The binder covers a surface made mostly of β-strands, together with neighbouring loops and a few helical residues, on an OmpR/PhoB-type domain-containing protein from Enterobacterales.

Target sequence: MEYQLYGFMIGTEIHFDIHNQRVYRLPSRHADKSIVFVTIAFNKTMLQLFLYLLMHGRKRAVSKDELMQKIWEENNLSCSSQRVWQVVNNLTKKLVMLGLPIDFITNIKGSGYRVNYESITPVYCKGDELPQCV

Starting design, a 72-residue minibinder: RIFFFSEVKKSPKGNEVTLLLGRENGKLIAEIFMYKKYSDDIFIGVGHIKIEVKSKEEAQKIRDEKVKEVDN

Backbone model:
């Protein structure tokens, strides 16, 4: 059986679910407190941008030109630097709604975009059987 | 907490019920979240069930019952 990337845990409470195109905050167990919980649906472009940054933008910055090539041009979509900025900005707003910091994705002048968060754990699962964490 | 199977099912009114399946202390645990649609991309949680199940199919049956209820 082959393991497939299923998503990411971001910190201990946020789950990026690639297959369902959702990012959601799991409620924390607190005896006396409830947290408003929300899920956010991602469109295909935003999903692919976020996935790419989580895969390739944690240890280095990813340039605007690289993002334009990988997320737009290789999918037969036209793009501009302004479009990249708009999608990153909208992604950041959604991440803040989930409780992540506003600088989770940081633009490093002259280098590009980097993920500025340490606790990011990929999750792999086998096909359609009961899930196993790797 | 790690979940490694998830499934989203929409109700007729466009609300959503999400099933997360994982293991905790060797037990198969289903978490079922009910959401009201707020916008095209934002869903607000209105209910949560956490229950031990014997199989994925049992969890899906419970989730399907919640899909019928979430529009009420």
């Amino acid at each position: 059986m082959e393991y497939q990337l299923y998503g990411f845990m971001i910190g201990t409470e946020i789950h990026f679910d690639i297959h369902n195109q959702r990012v959601y905050r799991l409620p924390s167990r607190h005896a006396d407190k409830s947290i408003v919980f929300v899920t956010i649906a991602f469109n295909k472009t935003m999903l692919q941008l976020f996935l790419y940054l989580l895969m390739h933008g944690r240890k280095r910055a990813v340039s605007k030109d690289e993002l334009m090539q990988k997320i737009w041009e290789e999918n037969n979509l036209s793009c501009s630097s302004q479009r990249v900025w708009q999608v990153v900005n909208n992604l950041t707003k959604k991440l803040v709604m989930l409780g992540l910091p506003i600088d989770f994705i940081t633009n490093i002048k002259g280098s590009g975009y980097r993920v500025n968060y340490e606790s990011i754990t990929p999750v792999y699962c086998k096909g359609d059987e009961l899930p196993q964490c790797v | 907490r790690i979940f490694f199977f998830s499934e989203v099912k929409k109700s007729p009114k466009g609300n959503e019920v999400t099933l997360l399946l994982g293991r905790e202390n060797g037990k198969l645990i289903a978490e079922i979240f009910m959401y009201k649609k707020y916008s095209d991309d934002i869903f607000i949680g209105v209910g949560h069930i956490k229950i031990e199940v014997k199989s994925k199919e049992e969890a899906q049956k419970i989730r399907d019952e919640k899909v019928k209820e979430v529009d009420n």

The structures and binding effects described here may be plausible, but all are computed and none is measured. Each candidate is made from, and compared with, the working design, meaning the best-ranked sequence so far.

Binder S6 hydrogen-bonds to target Y6, D17 and N20, while binder I42 rests against target M97. Is S to T at position 6, with I to N at position 42, likely to harm binding? Yes, the predicted harm is large. The binder can no longer be placed reliably. A polar asparagine may suit the methionine poorly, but this pair cannot separate the two effects.

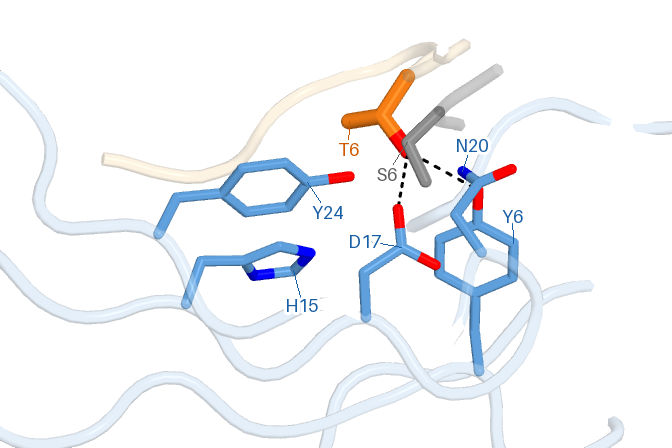
S to T at position 6, with the old side chain gray, the new one orange, and target Y6, H15, D17, N20 and Y24 blue. Throughout, dashed lines are the polar contacts of just the one model drawn; the description keeps to bonds found in a majority of the models.

Binder F5, in the first strand, lies against target P131. Does F to Y at position 5 deserve priority? Not particularly: predicted binding is about the same, and F5 stays. The tyrosine meets target L130 instead, perhaps trading one nonpolar contact for an equivalent one.

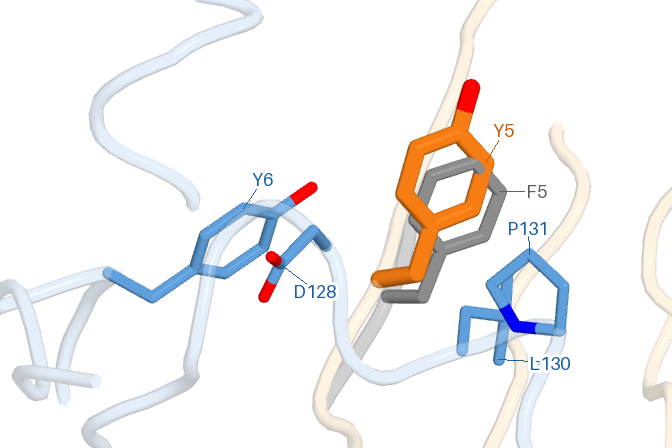
F to Y at position 5, near target L130 and P131.

Would combining F to Y at position 5, beside target P131, with S to T at position 6, bonded to target Y6, D17 and N20, improve the working design? No, it is a lateral move in the predictions and is not kept. The tyrosine only grazes the target, while threonine retains a hydroxyl and all three hydrogen-bond partners. This tolerance suggests that the asparagine at position 42 drives the earlier loss.

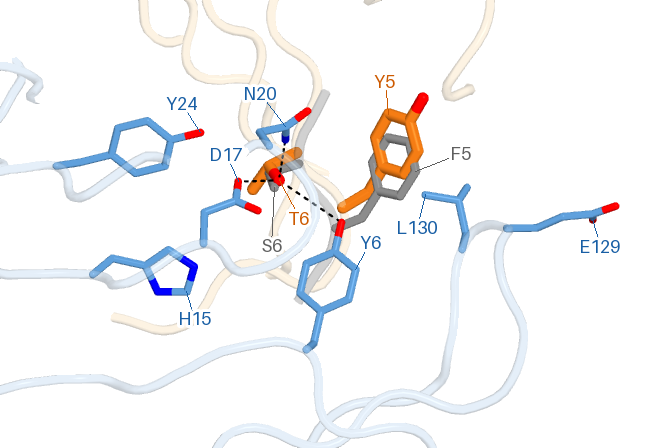
F to Y at position 5 and S to T at position 6, near target Y6, D17, N20 and E129.

Binder E16, in the second strand, forms a salt bridge with target R22. Can a candidate with E to F at position 16 out-bind the working design? No, it is predicted to fall far short. No dependable binding arrangement emerges, probably because an uncharged ring cannot replace the carboxylate that pairs with arginine.

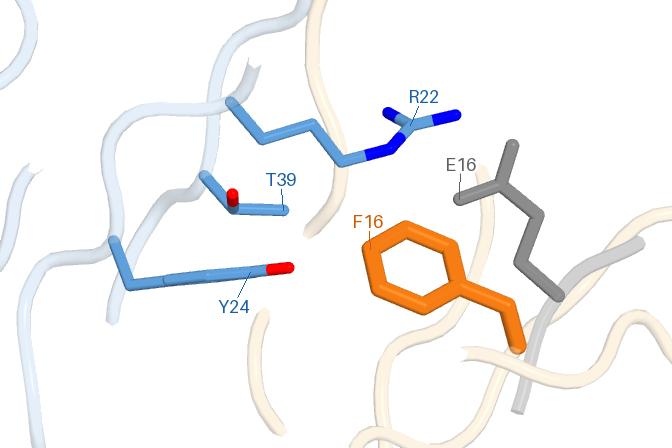
E to F at position 16, near target R22, Y24 and T39.

Binder F4, in the first strand, contacts target C133. What is the verdict on F to I at position 4? Neutral, by prediction, so F4 stays. Isoleucine reaches target L130, and binder F3 takes over from S6 in nestling against target Y6. This edge of the interface seems to accept more than one nonpolar arrangement.

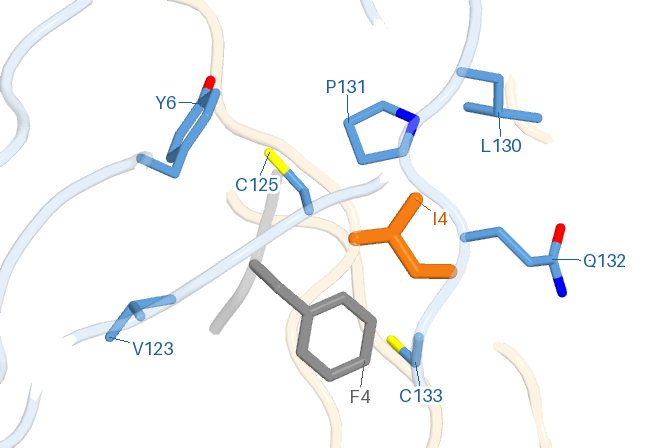
F to I at position 4, near target Y6, L130 and C133.

What does F to S at position 5, removing the ring beside target P131, do to the strength of the complex? Nothing notable is predicted, and the working design stands. Serine only brushes target Y6 and P131, so the ring apparently contributes little.

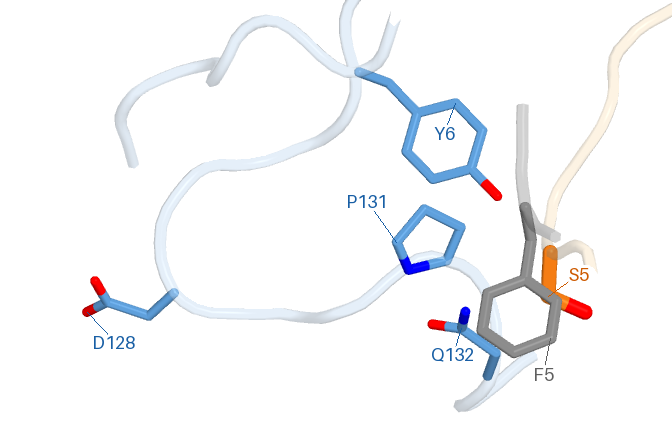
F to S at position 5, near target Y6 and P131.

Binder F33, in the third strand, sits among target L26, P27 and F37. Is F to K at position 33 likely to harm binding? Yes, weaker binding is expected. The binder's placement becomes uncertain, plausibly because lysine brings a charge into a nonpolar patch.

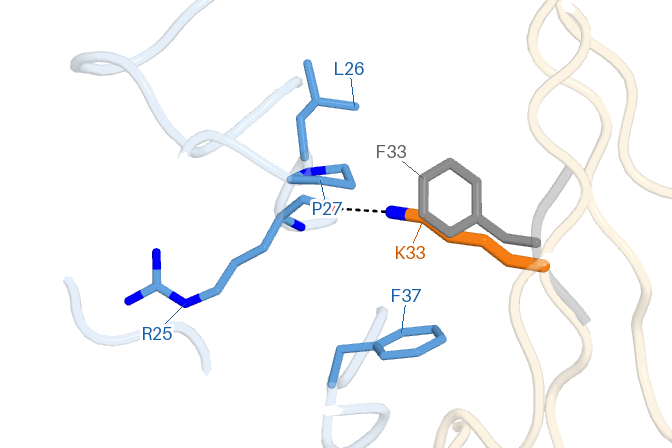
F to K at position 33, near target L26, P27 and F37.

Binder Y35, on the same strand, leans on target F37 and T39. Should Y to F at position 35 get priority? Yes, predicted binding rises, and the substitution joins the working design. Phenylalanine keeps both contacts and adds target V38. Losing the hydroxyl probably lets the ring settle more comfortably against this strand.

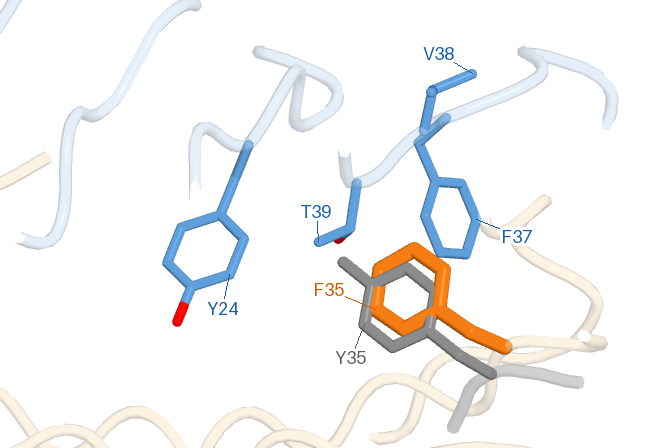
Y to F at position 35, near target F37, V38 and T39.

Binder loop residue D41 touches target A41, bonds to its backbone and forms a salt bridge with target K94; binder F43 pairs with the backbone of target T39. Would D to E at position 41, with F to Y at position 43, be an improvement? No, it is a predicted setback. The backbone bonds and salt bridge survive, but the close fit against A41 is lost. Either the longer acid or the added hydroxyl could be responsible.

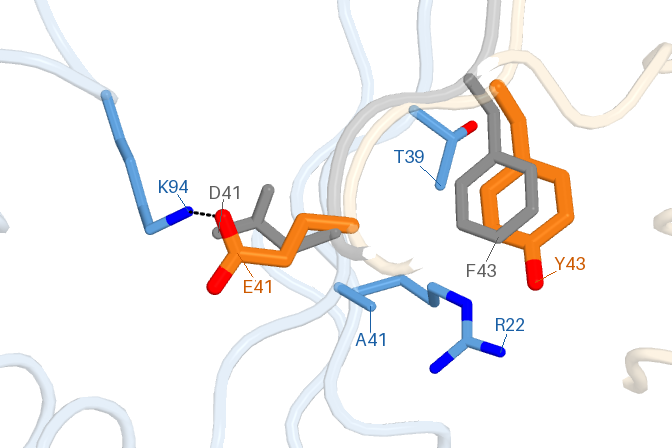
D to E at position 41 and F to Y at position 43, near target T39, A41 and K94.

Binder G45, in the fourth strand, shares a backbone hydrogen bond with target F37. Can G to W at position 45 beat the working design? No, its computed binding falls short. Tryptophan keeps the bond and lies against F37, but binder F33 and F35 both lose that partner. The bulky ring appears to displace more useful contacts.

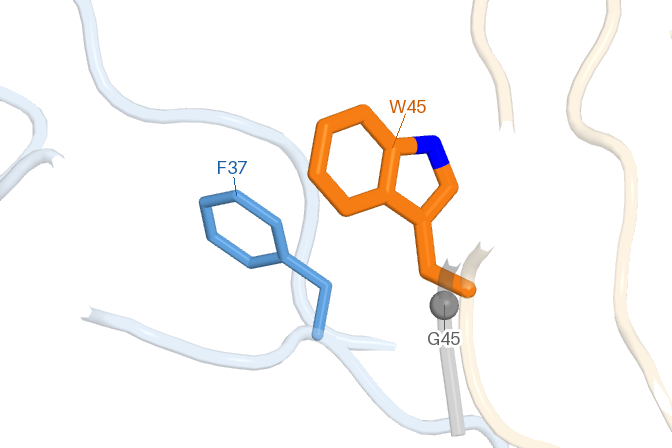
G to W at position 45, near target F37.

Binder I2, in a loop, just reaches target V123, while binder S6 bonds to target Y6, D17 and N20. What is the verdict on I to W at position 2 with S to F at position 6? Strongly detrimental, as modelled. The complex has no trustworthy geometry. Replacing a small hydroxyl side chain with a ring in a polar site is a likely cause, though the tryptophan may contribute.

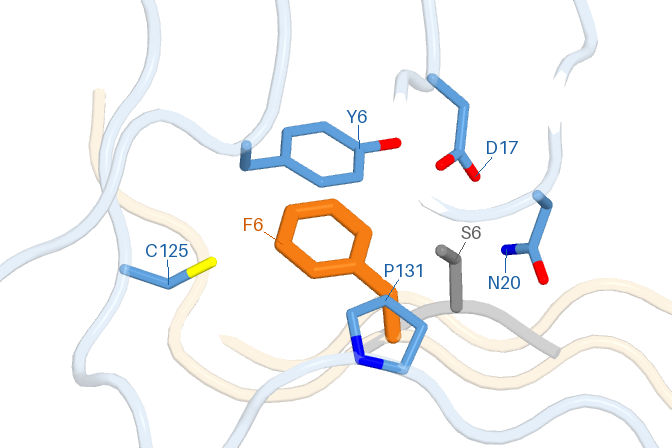
S to F at position 6, near target Y6, D17 and N20.

Binder loop residue F3 rests on target H15. What does F to V at position 3 do to the complex? It is predicted to weaken it. Valine still touches H15, so the contacts alone do not explain the loss; the broader ring may simply cover the histidine better.

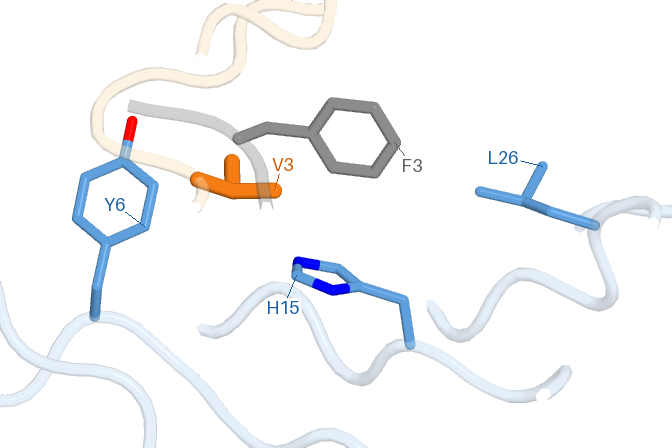
F to V at position 3, near target Y6, H15 and L26.

Binder F43, in the fourth strand, holds target T39 through a backbone bond. Is F to Q at position 43 likely to be harmful? Yes, predicted binding drops sharply. No reliable placement remains. Glutamine could make the same backbone bond, so the ring itself probably matters, perhaps by shielding or steadying the paired strands.

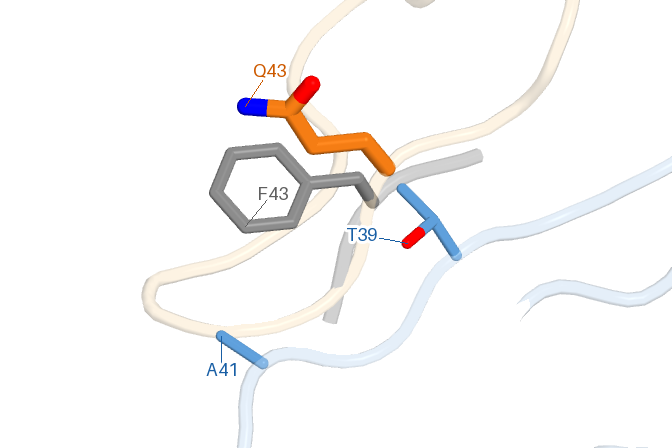
F to Q at position 43, near target T39 and A41.

Is G to I at position 45, where the binder's backbone pairs with target F37, worth prioritizing? No, expected binding falls steeply. The bound arrangement is uncertain. As with tryptophan, there seems to be too little room for the added side chain.

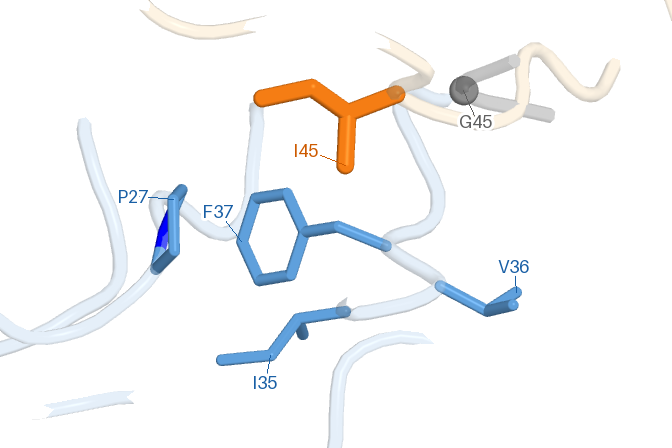
G to I at position 45, near target P27, V36 and F37.

Binder T18, in the second strand, touches target Y24. Would switching to a candidate with T to S at position 18 improve matters? Yes, the predicted improvement is large, and it is carried forward. Serine keeps the contact and adds a hydrogen bond to Y24. Binder F35 now reaches Y24 too, and binder K10 no longer sits close to the like-charged target R22. Removing the methyl group may free the hydroxyl to aim at the tyrosine.

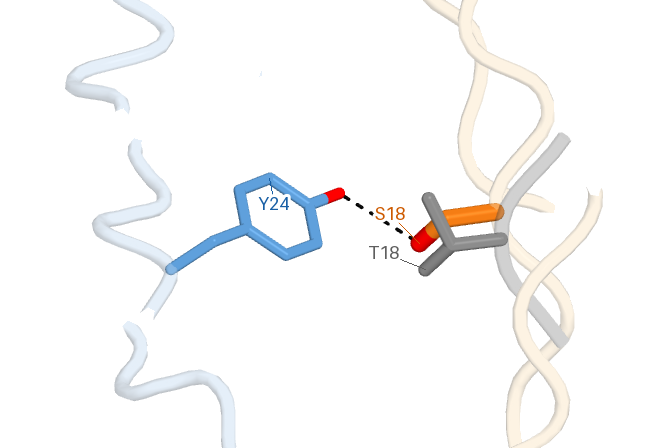
T to S at position 18, near target Y24.

Binder E7 skims target N20, and binder F33 contacts target L26, P27 and F37. Can E to A at position 7, with F to L at position 33, out-bind the working design? Yes, it is predicted to, and both are kept. Alanine remains marginal at N20, while leucine retains P27 and F37 and exchanges L26 for target Y24. Binder L20 also gains contact with target H15 and Y24. A snugger nonpolar cluster is a reasonable explanation, but neither substitution is tested alone.

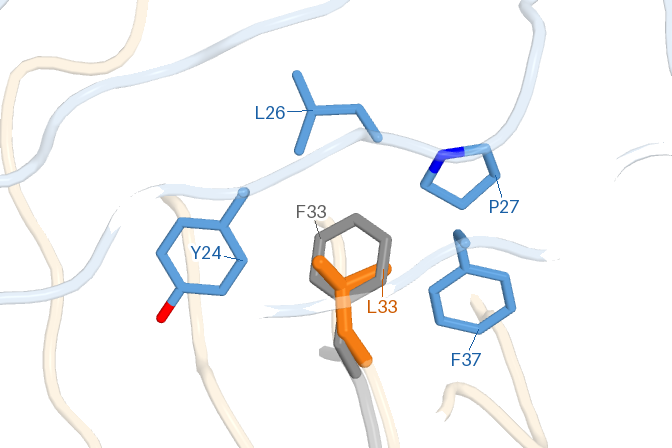
F to L at position 33, near target Y24, L26, P27 and F37.

What is the verdict on G to Q at position 45, the backbone partner of target F37? Very detrimental, according to the prediction. The binder finds no convincing position. A flexible polar side chain thus joins the aromatic and branched ones in faring badly, which points to crowding more than polarity.

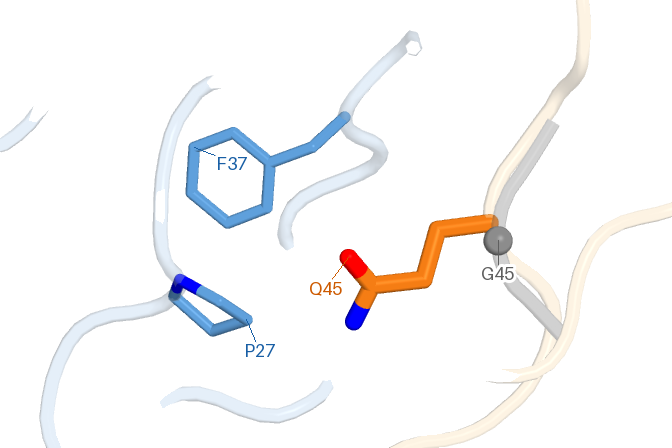
G to Q at position 45, near target P27 and F37.

Binder F35 now spans target Y24, F37, V38 and T39. What does F to A at position 35 do to the complex? It greatly weakens predicted binding. Alanine makes no lasting contact, and binder S18 loses its hydrogen bond to Y24. Binder R1 and L20 also part from target R29 and H15, respectively. The ring seems to support the interface well beyond its own contacts.

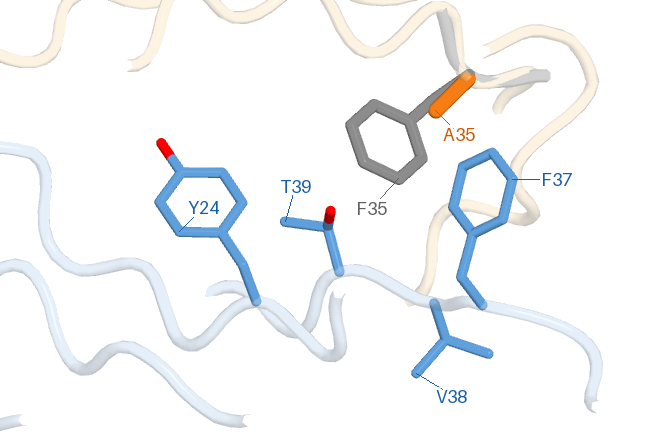
F to A at position 35, near target Y24, F37, V38 and T39.

The best design overall carries E to A at position 7, T to S at position 18, F to L at position 33 and Y to F at position 35. It ranks far above the start in predicted binding, and its interface is modelled with confidence.

Final sequence: RIFFFSAVKKSPKGNEVSLLLGRENGKLIAEILMFKKYSDDIFIGVGHIKIEVKSKEEAQKIRDEKVKEVDN

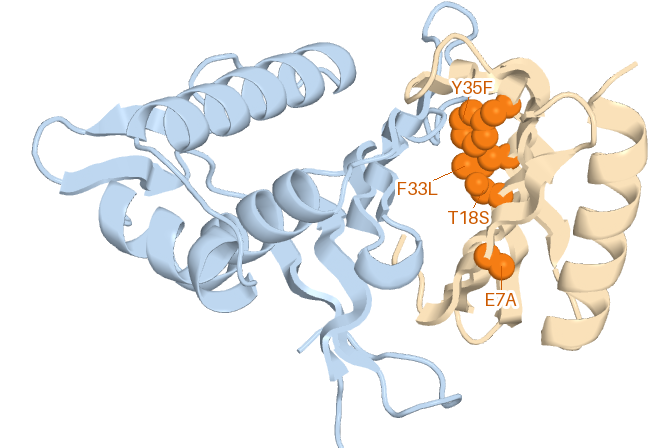
The whole final complex, with the target pale blue, the binder pale orange and the side chains that differ from the start as orange spheres.

Against this target, the predictions favor a binder whose backbone at positions 41, 43 and 45 pairs with target A41, T39 and F37. Along that stretch they prefer phenylalanine at 43, glycine at 45 and probably a nonpolar side chain at 42, facing target M97. Next to it, binder L20, L33 and especially F35 form a nonpolar cluster over target Y24 and F37. Small hydroxyl side chains suit the polar sites: serine at 18 for target Y24, and serine or threonine at 6 for target D17 and N20. Acids at 16 and 41 meet target R22 and K94, and phenylalanine is preferred to valine at 3, while positions 4 and 5 are more forgiving. The predictions disfavor adding bulk at 45, placing lysine at 33, losing the acid at 16, and removing the ring at 35 or 43.